Client: The target is momilactone A synthase from Pentapetalae, possibly just one domain: MSKSRLEGKVALVTGAASGIGEETVRLFAANGAFVVAADVQDGLGQQVVQSIGSEKVTYHHCDVRDEKQVEATVNYTLEKYGKLDILFSNAGIIGKDAAKYFEY

My starting minibinder is: MRIPFSDGTVVEVYGLSEDEIQLLVWTEDGIYEFVRDIETGEIRVYFLDPETKEIVEVDVSDVNLEDVADVFDLLEELV

Co-folded model of the target and the binder:
């Protein structure tokens, strides 16, 4: 089992404070990714970050129903890490309008 | 065409279930959809034309699967 399969990759996970989103954050970080954990449940999201370690995971408040907050979260990711490699949209917003964020 | 995972592309997890995993790969040329059947491990690839919004199947032998395969393998641990 390789724990470095995502080494150096930058992931943004929405719905990250609980459920499958939280599991994804933990899995990606354990495999070498830097992860932005995005949710509206600030307390739970910060607990996820604390349990993994702030060197790999950061928390960012994001209500995915608000496109401005989604844009702000993507911009935060790009500003902090210089890129975005993997997007896990657990809250279900991105597919429809994602082209606006990447200019395809 | 080879899909460059490290050349500014973004892998979006579009669907995740016990039956299949769907990844969208955002590239300069457009959006590719990779669908992996969890039971068989078979991967099918589709290209989403950015102008027409039409979907066409791409021969899987024409794409580089290495970075996408890693994401698929890890996501299978979640289901």

Where does it sit?

Consultant: Its first strand pairs with the target's backbone at D85 and L87. Its helix lies against target R5 and L6, the helical stretch from I20 to N31, and F88. Each effect I describe reflects how a model rates a predicted interface, so structures and outcomes are computed, not measured.

Client: What happens with V11K, L16K and L74Y?

Consultant: The mutant ranks far worse, and the model cannot place it reliably. Originally, V11 pairs with the target strand, L16 touches target I20 and F88, and L74 nestles among target R5, L6, L27 and N31. Added charge and bulk may disrupt that fit.

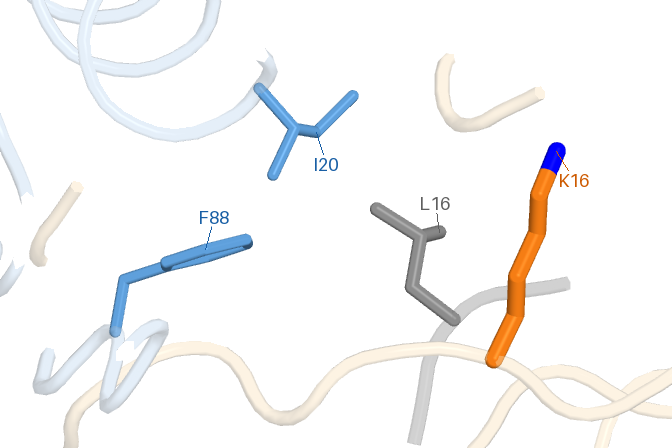
L16K overlaid on the earlier pose near target I20 and F88, with old side chains gray, new ones orange and target residues blue. These views use one predicted model apiece and draw its polar contacts as dashes; some don't hold up in repeat predictions, and the text doesn't count them.

Client: And W26K, V68I and A69E?

Consultant: Predicted affinity is essentially unchanged, so the starting design remains the current lead. The pose shifts, and K26 grazes target Y101 where tryptophan rested on target A99. Positions 68 and 69 make no lasting contact either way.

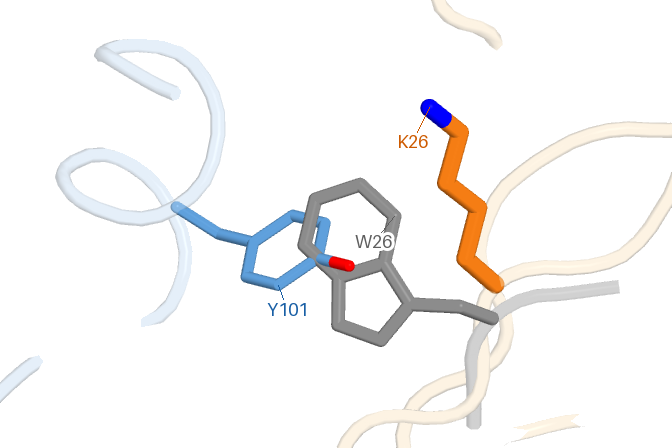
W26K near target Y101, with the old binder overlaid on the new pose.

Client: How about F5L, V10T and L16I?

Consultant: That comes out behind in the prediction. T10 hydrogen-bonds to the target's L84 backbone but gives up target F102, while I16 keeps target I20 and loses F88. Position 5 stays unengaged. The shifted pose also breaks binder D70's salt bridge to target R5.

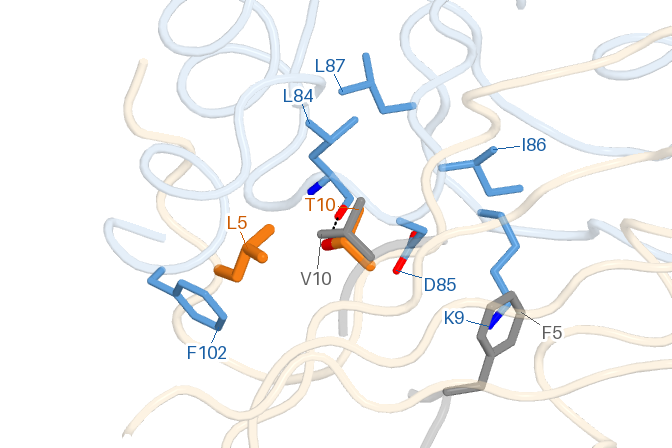
V10T and F5L with target K9, L84 to L87 and F102.

Client: E12Y, L16F and L75E?

Consultant: Predicted binding is much weaker, with no dependable pose. E12 was touching target L87 and hydrogen-bonding to G95's backbone, while L16 and L75 shared target F88. A carboxylate at 75, facing target F28 and F88, is plausibly costly, though the new rings could also interfere.

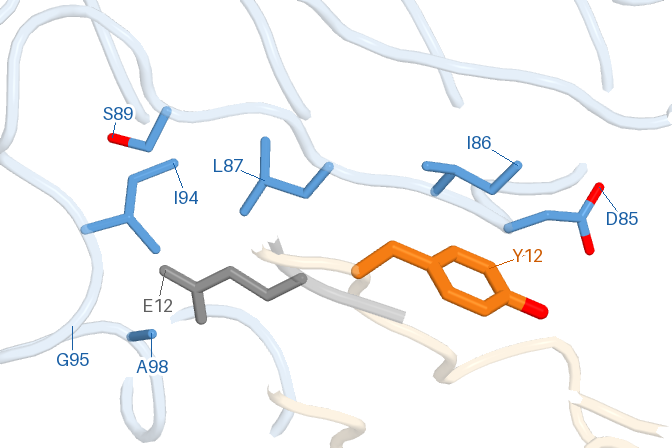
E12Y overlaid on the earlier pose near target L87, I94 and G95.

Client: What about S6D, W26R and V71F?

Consultant: This is predicted to boost binding and becomes the current lead. V71 only brushed target L6 and I86; F71 presses against both and F28, suggesting it fills hydrophobic space. R26 trades target A99 for glancing contacts with Y101 and F102, and position 6 stays uninvolved. In the shifted pose, binder F5 reaches target I86, and E77 replaces D70 and D73 in pairing with target R5. No substitution can take sole credit.

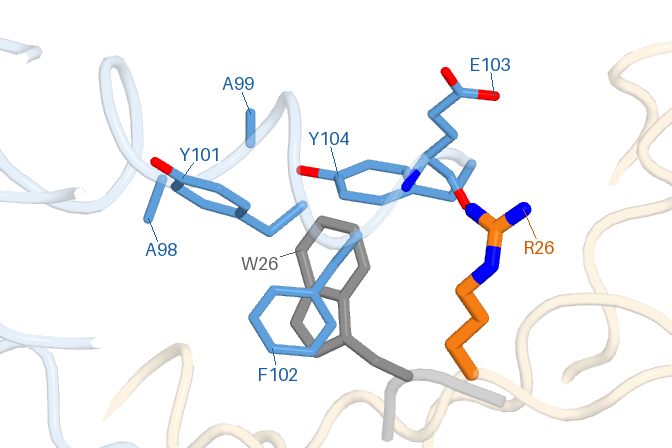
W26R beside target A98, A99 and Y101 to Y104.

Client: From there, V13E, Y14L and L75A?

Consultant: The mutant ranks far worse and docks differently. Position 13 loses its backbone pairing with target L87 and its contact with F88, and alanine no longer reaches target F28. Position 14 is unengaged in both. Losing hydrophobic cover over those rings is a likely cause.

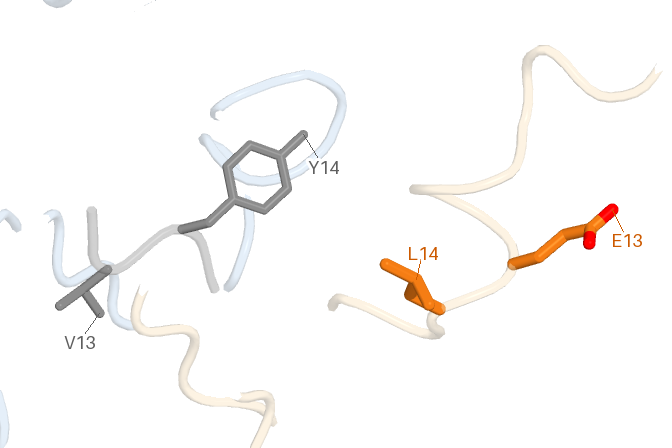
V13E and Y14L, with the old binder overlaid on the new pose and no target residue near enough to draw.

Client: V11I, L24R and L48R?

Consultant: It ranks about level, so the current lead stands. I11 keeps valine's backbone bonds to target D85 and L87, as suits another strand-favoring residue. Positions 24 and 48 stay off the target, and binder E77's salt bridge to target R5 disappears.

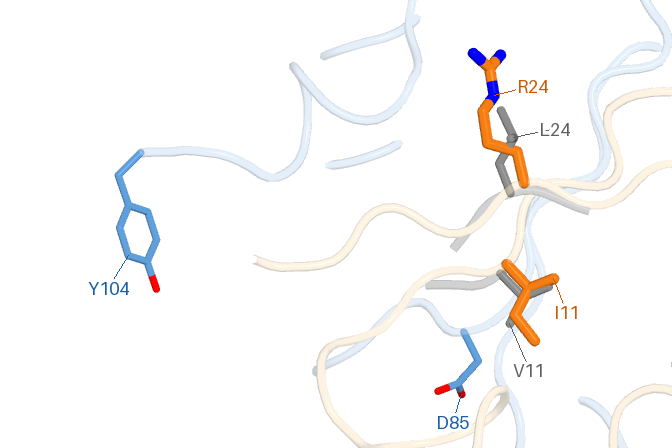
V11I and L24R with target D85 and Y104.

Client: And V10R, V11R and V13W?

Consultant: Predicted affinity decreases. The binder sits differently, with all these positions disengaged from the target's L84 to F88 stretch. Even pairing made through the backbone seems to depend on suitable side chains.

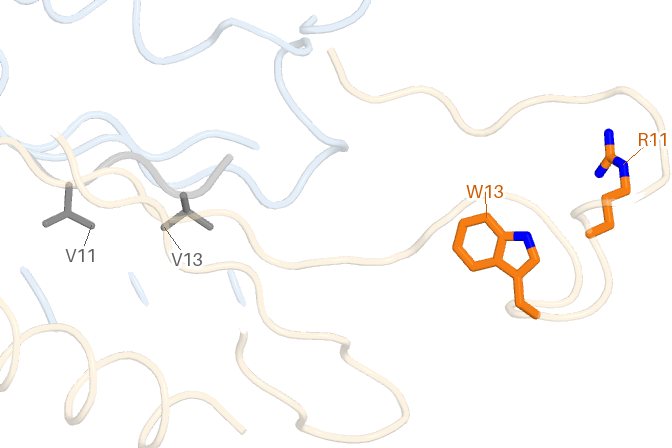
V13W and V11R, with the old binder overlaid on the new pose and no target residue within drawing range.

Client: What do E12D, V13E and I31V do?

Consultant: They are predicted to diminish binding. In a different pose, V31 leans more fully on target F102, but position 12 leaves target L87 and position 13 again loses its pairing. Charge beside target F88 may be the shared problem with the earlier V13E mutant.

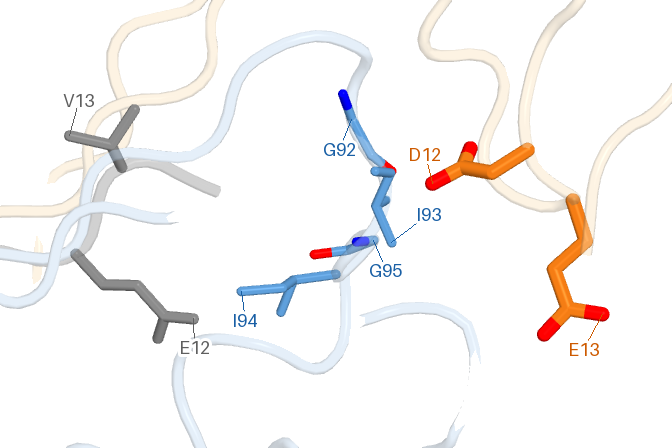
E12D and V13E near target G92 to G95, with the old binder overlaid on the new pose.

Client: How about T9V, V10L and I55R?

Consultant: The mutant is predicted to bind more tightly and becomes the current lead. The local contacts don't explain why: position 9 still skims target L84 and D85, position 10 still rests on L84, and 55 stays clear. However, binder V13 adds a backbone bond to target S89, so longer strand pairing may contribute.

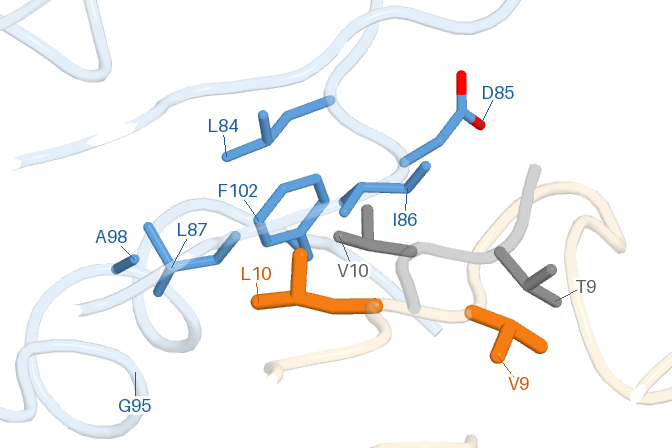
V10L and T9V with target L84 to L87, G95, A98 and F102.

Client: On that design, F5V, E77Y and L78F?

Consultant: Predicted affinity drops steeply, and no trustworthy pose emerges. In the current lead, F5 lies against target L6, K9 and I86, E77 pairs with target R5, and L78 fits among target E23, T24, L27 and F88. Shrinking the first, neutralizing the second or enlarging the third could each hurt.

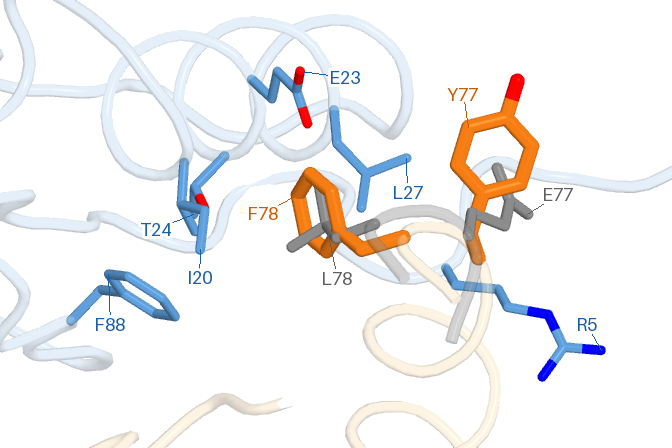
L78F and E77Y with target R5, I20, E23, T24, L27 and F88.

Client: L16Q, E28V and D70Q?

Consultant: That ranks far worse. Q16 still meets target F88, though with a polar side chain, and Q70 still hydrogen-bonds to target R5. Position 28 loses target Y104, and binder V13's bond to target S89 goes. These modest changes only partly explain the drop.

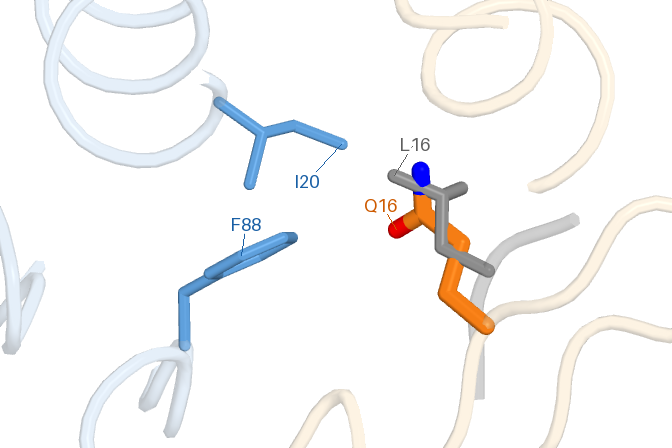
L16Q beside target I20 and F88.

Client: And F5M, V9T and L78M?

Consultant: It comes out far behind in the prediction. M5 swaps the ring's hydrophobic contacts for a backbone bond to target K9, M78 loses target F88, and T9 skims the target as valine did. Binder D7 gains a salt bridge to target K83, but E12 loses its bond to target S89. Flexible methionine apparently fills these spaces less well.

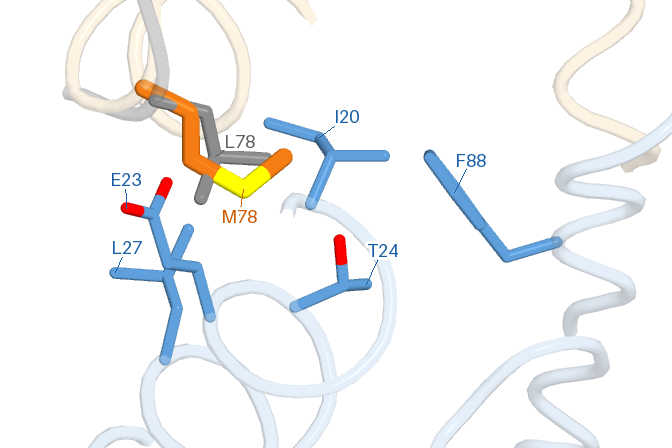
L78M among target I20, E23, T24, L27 and F88.

Client: What about F5R, R26K and E77D?

Consultant: The mutant is predicted to bind more weakly. The pose shifts, position 5 disengages, and the shorter D77 loses the salt bridge to target R5. K26 moves from target G95 to F102, while binder E12 and V13 lose bonds to target G95 and S89, respectively. Lysine at 26 appeared in a neutral mutant earlier, so the other substitutions look more suspect.

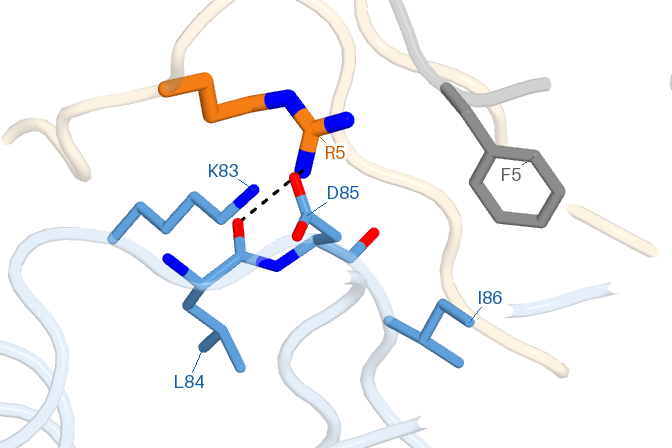
F5R near target K83 to I86, with the old binder overlaid on the new pose.

Client: E12M, E28Q and E77F?

Consultant: This ranks worse. M12 touches target L87, A98 and F102 but forfeits glutamate's hydrogen bonds to S89 and G95. Q28 leaves target Y104, and F77 keeps target L27 without the R5 salt bridge. Extra packing around target F102 seems not to replace those polar links.

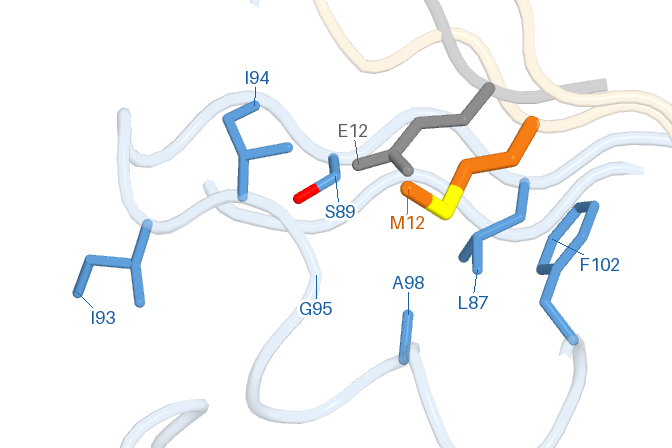
E12M with target L87, S89, I93 to G95, A98 and F102.

Client: How do L10F, E28M and L78T fare?

Consultant: Predicted binding is much weaker. F10 spreads from target L84 onto D85, L87 and F102, yet M28 loses target Y104, and the small, polar T78 loses target L27 and F88. Emptying that hydrophobic space may outweigh the added contacts.

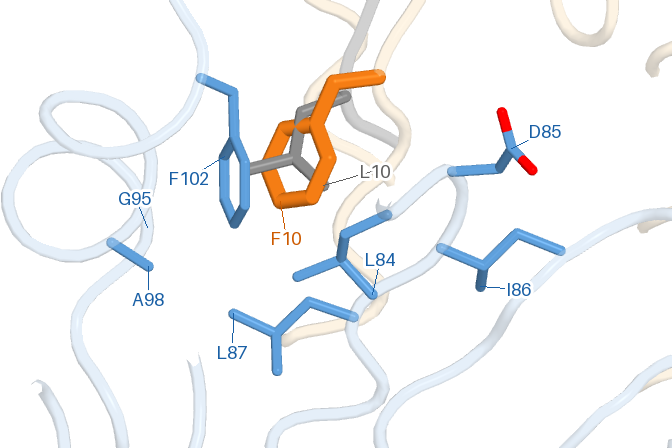
L10F with target L84 to L87, G95, A98 and F102.

Client: And F5Y, L74N and L78K?

Consultant: The mutant ranks far worse and has no convincing placement. All the replacements add polarity where the old side chains covered target L6, L27, I86 or F88, which probably makes burial unfavorable.

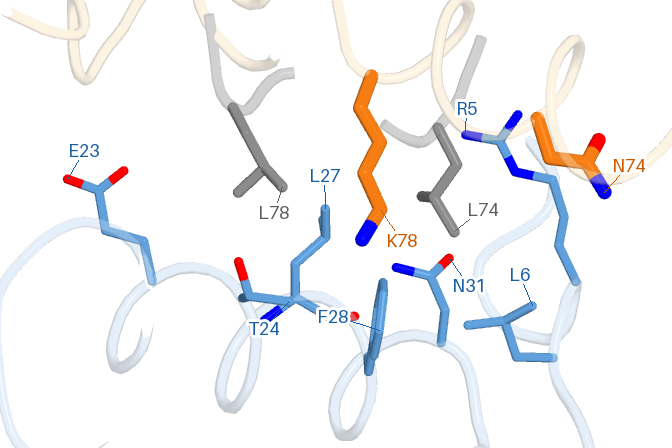
L78K and L74N overlaid on the earlier pose near target R5, L6, E23, T24, L27, F28 and N31.

Client: Which design is best overall?

Consultant: The one carrying S6D, T9V, V10L, W26R, I55R and V71F. It ranks far better than the start, with a confidently predicted interface: MRIPFDDGVLVEVYGLSEDEIQLLVRTEDGIYEFVRDIETGEIRVYFLDPETKERVEVDVSDVNLEDVADFFDLLEELV

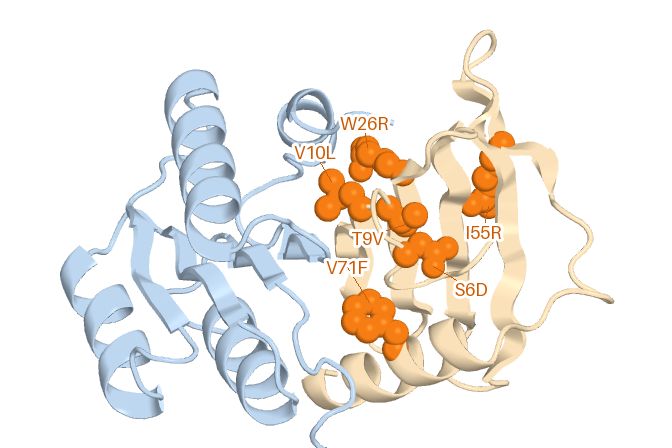
The final complex, with the target pale blue, the binder pale orange and side chains differing from the start as orange spheres.

Client: So what does this target want?

Consultant: The predictions favor a strand paired with target D85, L87 and S89, with leucine at binder 10, valine or isoleucine at 11, and valine at 13. Beside it they favor hydrophobic cover over target L6, L27, F28, I86 and F88, from binder F5, L16, F71, L74, L75 and L78. Glutamate suits binder 12, bonding to target S89 and G95, and 28, against target Y104. It also suits 77, although one mutant loses that salt bridge without penalty.

Avoid charge at binder 11 and 13, and polarity or reshaping at the hydrophobic anchors: every mutant replacing F5, L16 or L78 ranks worse. Because substitutions come in groups, these individual preferences remain inferences.